The starting design is a 69-residue minibinder with no reliably modelled position on its target, the chemotaxis protein CheW from Clostridium. All structures and binding effects here are computed, and none has been measured.

Target: MAVELNKFLTFNIGEEFYGIPVLNVKEIIGMLDITSVPKMPEYIKGIINLRGKIIPVMDLRIKFGIPSREYDARTCIIVIETEVLNQTRLTGMVVDTVSEVLDINKETIESPLACFGEVNKEYLTGIGKIKDKVIMLLEPINIMSTYEKDTI

Starting binder: MPLSSARRYFIAFIRGNRVRVHALDEDERARVIPLEELLSGWEFIDIFEAESPEEAERKARREWERYRQ

Here is the predicted structure of the unmutated complex.
């Protein structure tokens, strides 16, 4: 339990390293055909059918305003699981590649405000430093809450 | 090993200096990247098209060396 709380799945979007709590990671899958759905924000690519479950998929590059590149063999979908109003929610995130699971001590995580000043990045909960890497730590609920606001 | 020249897909991981590959049997687009391997300290390299595990391992090692610099 405590070890899993310190564990982050790392991945790339562009040249930047990101991390998400491994406890929220359900699966990591290669790209599937994504079915477009009308009346969704641009960053919602659509849905996938994962073994009978219909899962919305967002593209973090579009959501973050990062120039996208063509999908390749390393492009994958991270399926994250969160709990909202006592309901389990599954959401897919397209990323350029996954890397590894790292232990990042919470005591070493820095505030985004301390590193960037007044930059308002609500989807960032912290900045992890391990070895020679800077890893932007994401909050799955904040990413998903923006989606829910846009669809209400 | 298949006798045809049919190419297969292999998912590749590294830990230390050891490369590990696993053949993928199904639709290449529905591949699952095993979270258990990552939790055991393996790092994902890529998925490679190859005719044998040996070829896939060579491709994986070459790409890993390029990726590290």
């Amino acid at each position: 339990m405590a070890v899993e709380l310190n564990k982050f799945l790392t991945f790339n979007i562009g040249e930047e390293f990101y991390g998400i709590p491994v406890l929220n990671v359900k699966e990591i899958i290669g790209m599937l055909d994504i079915t477009s759905v009308p009346k969704m924000p641009e960053y919602i690519k659509g849905i996938i059918n994962l073994r009978g479950k219909i899962i919305p998929v967002m593209d973090l590059r579009i959501k973050f305003g990062i120039p996208s590149r063509e999908y390749d063999a390393r492009t994958c979908i991270i399926v994250i699981e969160t709990e909202v109003l006592n309901q389990t929610r599954l959401t897919g995130m397209v990323v350029d590649t996954v890397s590894e699971v790292l232990d990042i001590n919470k005591e070493t995580i820095e505030s985004p405000l301390a590193c960037f000043g007044e930059v308002n990045k609500e989807y960032l909960t912290g900045i992890g430093k391990i070895k020679d890497k800077v890893i932007m730590l994401l909050e799955p609920i904040n990413i998903m809450s923006t989606y829910e606001k846009d669809t209400i | 090993m298949p006798l045809s020249s049919a190419r297969r897909y292999f998912i590749a991981f590294i830990r230390g200096n050891r490369v590990r590959v696993h053949a993928l049997d199904e639709d290449e687009r529905a591949r699952v990247i095993p979270l258990e391997e990552l939790l055991s300290g393996w790092e994902f390299i890529d998925i490679f098209e190859a005719e044998s595990p040996e070829e896939a391992e060579r491709k994986a090692r070459r790409e890993w060396e390029r990726y590290r610099q």

Mutations always refer to the binder, and the starting design serves as the first lead.

## Trial 1: V32G/L38I

Does V32G/L38I make a better, worse or equivalent binder? Neither V32, in a loop, nor L38, in helix 2, has a known contact. The prediction is worse. No convincing pose emerges, so contacts cannot explain why.

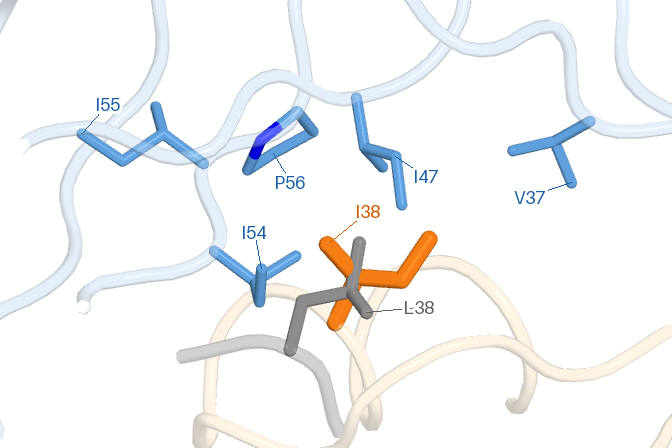
L38I near target V37, I47, I54, I55 and P56, with the old binder overlaid on the new pose (old side chain gray, new orange, target blue). Each close-up shows one of several predicted models, with close polar atoms joined by dashes; the text counts only contacts that most of the models share.

## Trial 2: L38V

What does L38V do to affinity, when L38 has no established partner? It lowers predicted affinity. The shorter valine offers less hydrophobic surface, but the pose is too uncertain to show whether that matters.

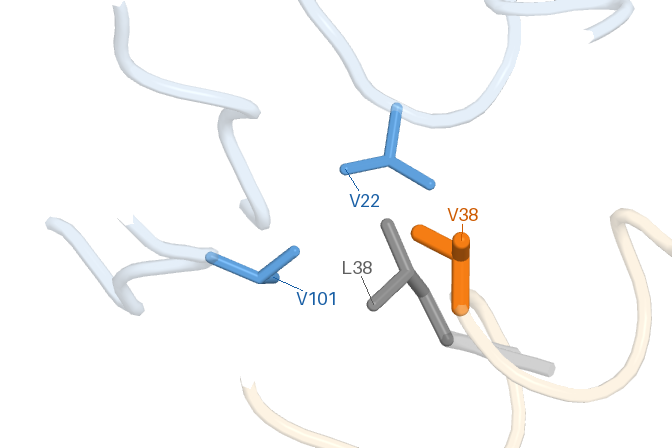
L38V near target V22 and V101, with the old binder overlaid on the new pose.

## Trial 3: F44E/D46E

Would you keep or drop F44E/D46E, at two strand 3 positions with no assigned contacts? Drop it; predicted binding suffers. An aromatic ring becomes an acid and position 46 stays negative, though the binder remains too poorly placed to suggest a cause.

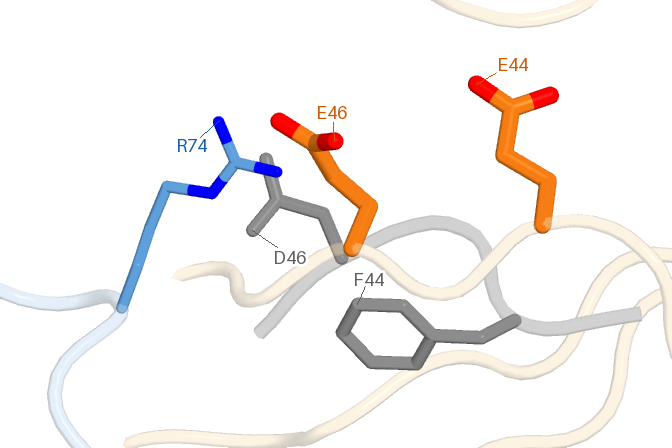
F44E/D46E near target R74, with the old binder overlaid on the new pose.

## Trial 4: D46N

How would you tag D46N, again at a residue with no known partner: better, worse or a tie? Far better, by prediction, and it becomes the current lead. The binder now docks convincingly, with N46 against target R74. A neutral amide may be easier to bury than an acid, although this contact hardly explains so large a gain.

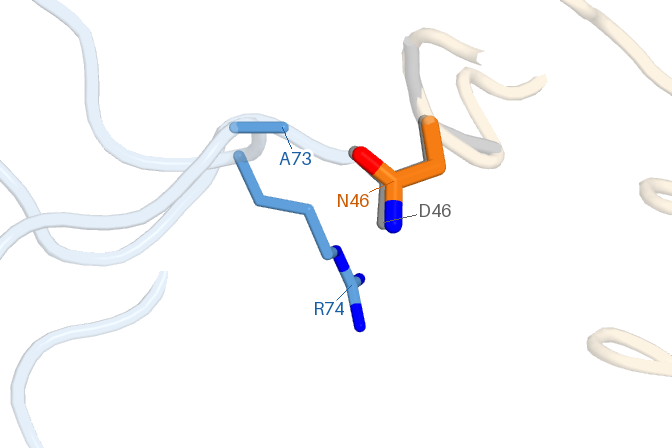
D46N with target A73 and R74.

## Trial 5: L35F/I45Y

Is L35F/I45Y a good or bad idea? L35, in helix 2, rests on target V22, while I45, in strand 3, grazes target R74. A bad idea; predicted binding drops. F35 reaches target V22, V25 and I28, and Y45 still only grazes R74. Meanwhile binder I33 loses target V98 and binder L38 loses target V101, so the added bulk may displace its neighbours.

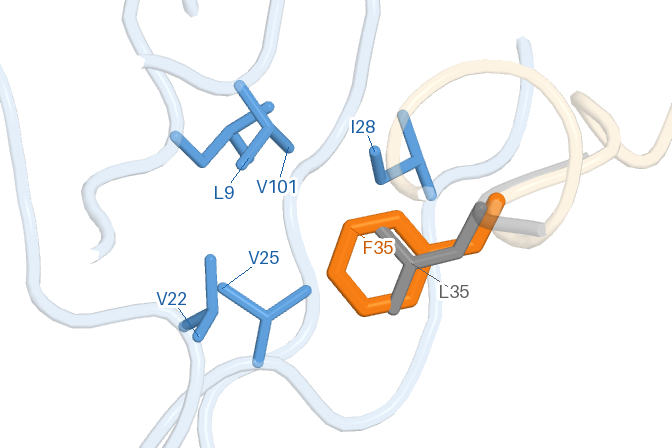
L35F with target L9, V22, V25, I28 and V101.

## Trial 6: A30K/L38V

Does A30K/L38V strengthen the binder's hold? Loop residue A30 touches target L32, and L38 meets target V101. No, predicted binding gets far weaker, and the pose becomes unreliable. Lysine may suit its hydrophobic neighbour poorly, or valine may fall short of V101.

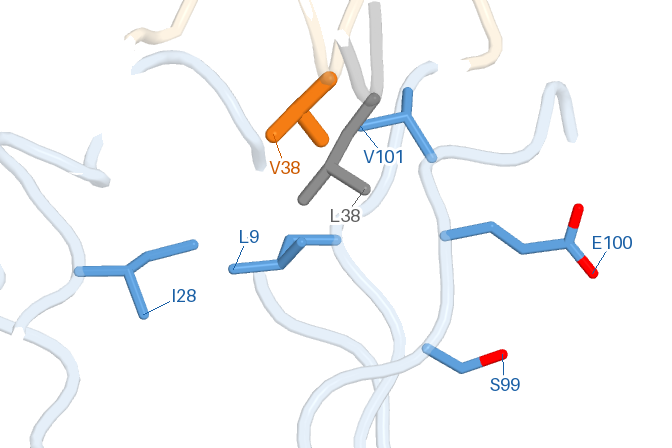
L38V with target L9, I28, S99, E100 and V101.

## Trial 7: E43I/N46G

Is E43I/N46G better, worse or equivalent? E43, in strand 3, hydrogen-bonds to target S99 and lies against both it and the similarly charged E100; N46 touches target R74. It is predicted to be worse. I43 retains only E100, and G46 has no lasting contact. Binder I33 and L35 also slip off target V98 and V22, respectively. These losses probably outweigh any relief from repulsion.

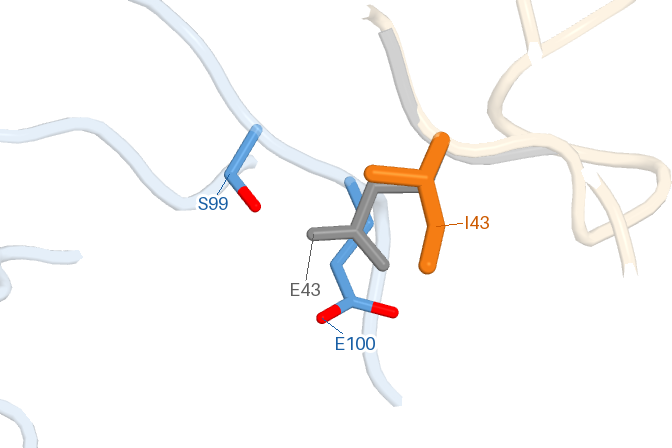
E43I with target S99 and E100.

## Trial 8: F44Y/Y67R

What happens to affinity with F44Y/Y67R? F44 sits on target V98 and forms a backbone hydrogen bond with target S99; Y67, in helix 3, leans on target R74. Predicted affinity rises, and the pair joins the current lead. Y44 preserves both interactions, while R67 lies against R74 despite their shared positive charge. The contacts do not explain the gain or single out either mutation.

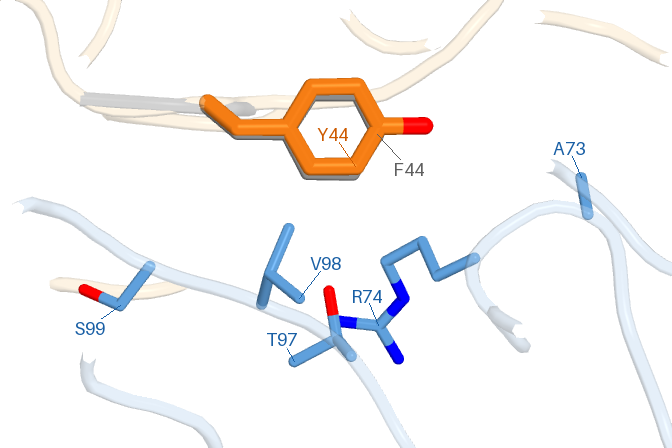
F44Y with target A73, R74, T97, V98 and S99.

## Trial 9: A30V/E43K

Keep or drop A30V/E43K? A30 touches target L32, and E43 bonds to target S99 beside the acidic E100. Keep it; predicted binding improves, giving a new lead. V30 spreads across target I29, L32 and L50. K43 gives up the S99 bond but rests on E100 without repelling it. Better hydrophobic packing, better charge matching or both could be responsible.

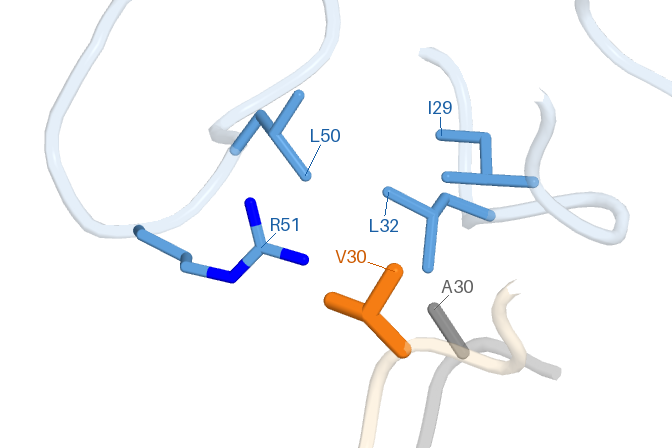
A30V with target I29, L32, L50 and R51.

## Trial 10: L38V/R67H

Better, worse or a tie for L38V/R67H? L38 contacts target V101, and R67 sits near the positive target R74. Far worse, in the prediction, with no dependable pose left. Histidine's share is unknown, but L38V has also fared poorly alone and with A30K, suggesting that leucine's reach matters.

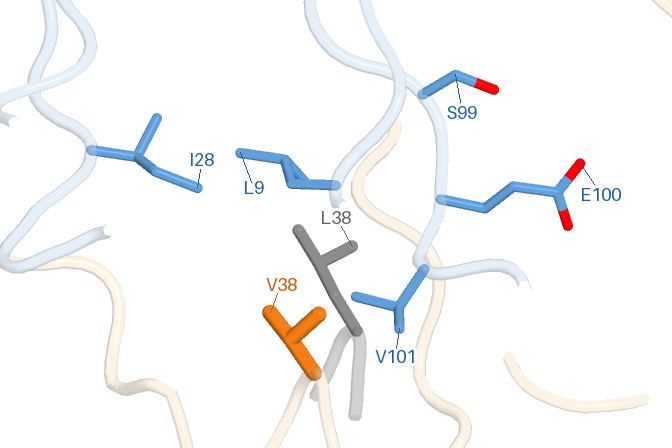
L38V with target L9, I28, S99, E100 and V101.

## Trial 11: E26P

Good idea or bad: E26P, at a loop residue with no lasting target contact? A good idea; predicted affinity rises, and the mutation is carried forward. P26 makes no lasting contact either. Proline might stiffen the loop favorably, but the interface offers no direct explanation.

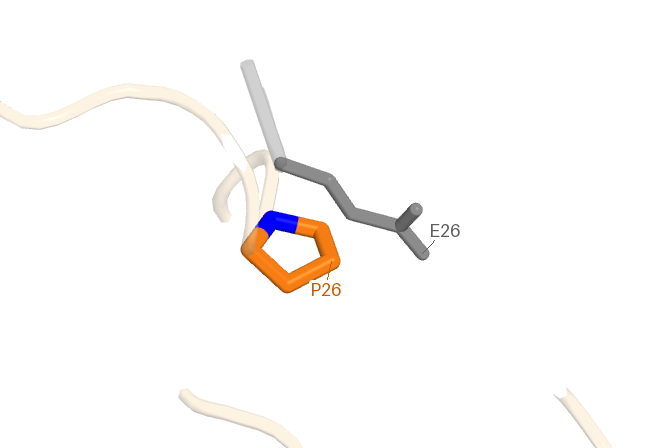
E26P, with no target residue close enough to draw.

## Trial 12: S40E/E65R

Does S40E/E65R tighten binding? Neither S40, in helix 2, nor E65, in helix 3, holds onto the target. No, predicted binding stays roughly where it was, and the current lead stands. Both replacements also stay off the target, which may explain the tolerance. Binder V32 gains contact with target E27 without evident benefit.

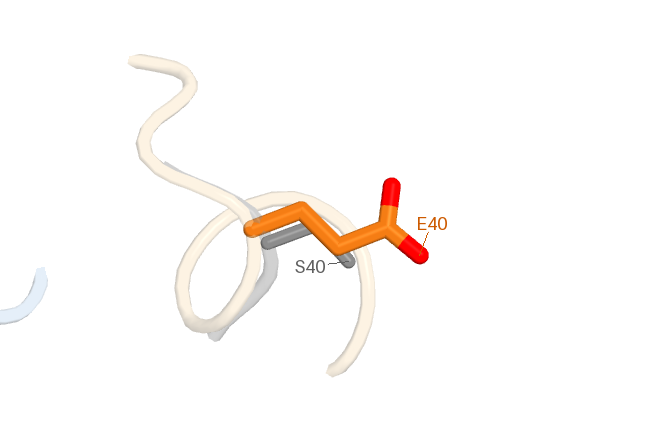
S40E, with no target residue close enough to draw.

## Trial 13: I33L/L35V

How does I33L/L35V compare: better, worse or equivalent? Loop residue I33 forms a backbone hydrogen bond with target I28 and nestles against I28, C76 and V98; L35 touches target V25. It is predicted to be a far worse binder. L33 keeps only its I28 interactions, and V35 trades V25 for I28. Shape seems to matter here, since both replacements are still hydrophobic.

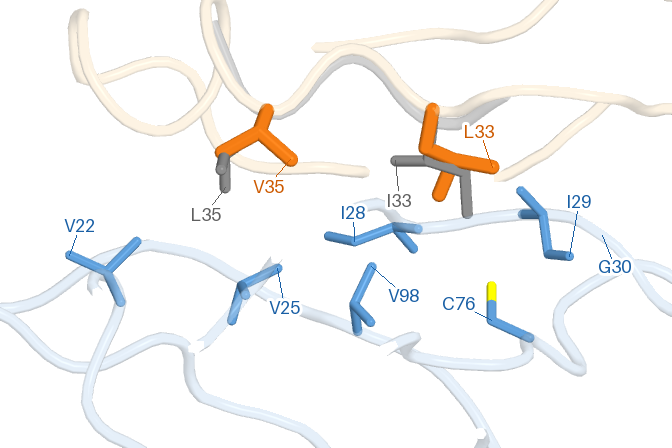
I33L/L35V with target V22, V25, I28, I29, G30, C76 and V98.

## Trial 14: Y44R

What does Y44R do to affinity? Y44 covers target V98, and its backbone bonds to target S99. Predicted affinity falls sharply, and the binder loses its well-defined pose. A flexible, charged arginine probably cannot replace a ring on this hydrophobic spot, particularly with target R74 nearby.

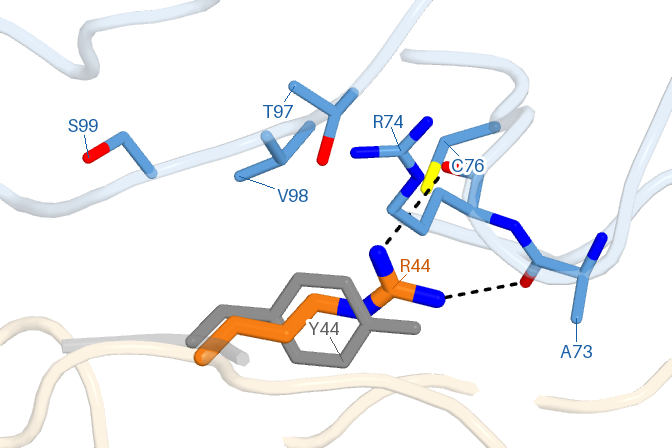
Y44R with target A73, R74, C76, T97, V98 and S99.

## Trial 15: V32P/I33V

Would you keep V32P/I33V? Loop residue V32 brushes target E27, I28, I29 and R51, while I33 bonds to target I28 and touches I28, C76 and V98. Drop it; predicted binding suffers badly. P32 brushes only I28 and I29, and V33 retains just the I28 interactions. Proline may strain the backbone, or the smaller valine may leave a gap.

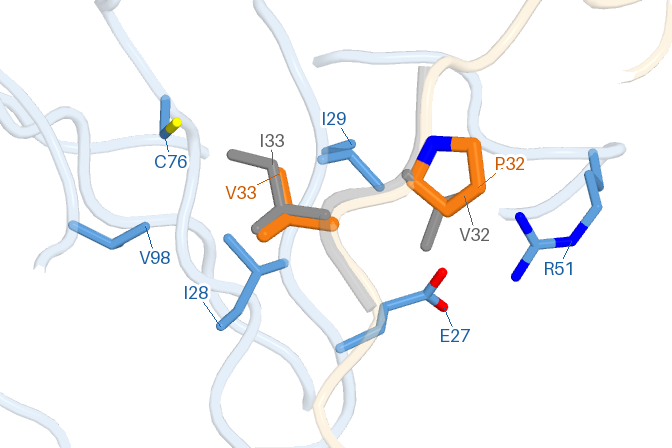
V32P/I33V with target E27, I28, I29, R51, C76 and V98.

## Trial 16: Y9L/I11V

Is Y9L/I11V better, worse or a tie? Both residues lie in strand 1, without lasting target contacts. The prediction is better, and it becomes the current lead. L9 and V11 also stay off the target, so any benefit is presumably indirect. Binder I33 even loses target C76 and V98, so losing those contacts need not by itself explain trials 13 and 15.

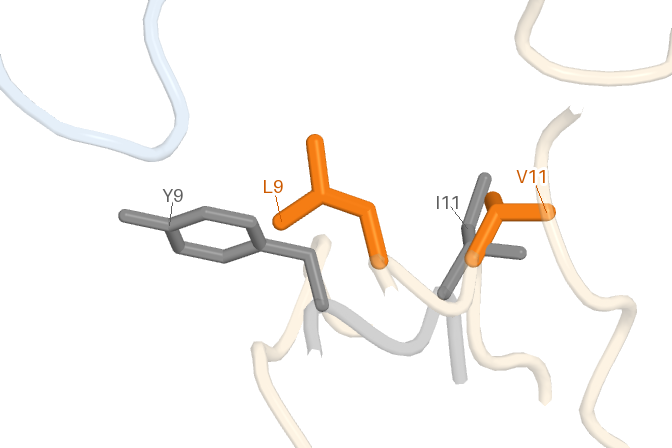
Y9L/I11V, with no target residue close enough to draw.

## What does this target want?

The best design carries Y9L/I11V/E26P/A30V/E43K/F44Y/D46N/Y67R. It is predicted to bind far better than the start, through a confidently modelled interface.

Final binder: MPLSSARRLFVAFIRGNRVRVHALDPDERVRVIPLEELLSGWKYINIFEAESPEEAERKARREWERRRQ

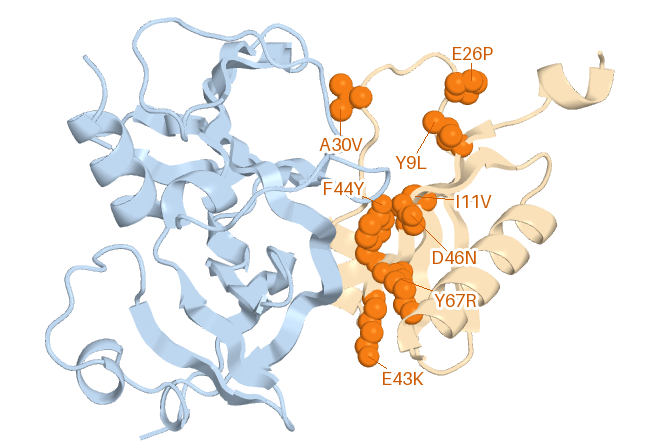
The final complex, with the target pale blue, the binder pale orange and side chains that differ from the start as orange spheres.

The predictions favor hydrophobic packing around backbone hydrogen bonds, which join binder R31, I33 and Y44 to target G30, I28 and S99, respectively. In the binder's loop, they favor a small hydrophobic valine at 30, against target I29 and L50, and isoleucine at 33, against target I28. In helix 2, leucines at 35, 38 and 39 cover the patch formed by target V22, V25 and V101.

Along strand 3, they favor an aromatic ring at 44 over target V98 and a neutral asparagine at 46 against target R74, which binder R67 also meets. Lysine at 43 appears to suit target E100, though it was never tried alone.

They disfavor arginine at 44, an acid at 46 and valine at 38. Reshaping 33 or 35, putting lysine at 30 and replacing V32 with glycine or proline also look risky, though each was tried only alongside another mutation.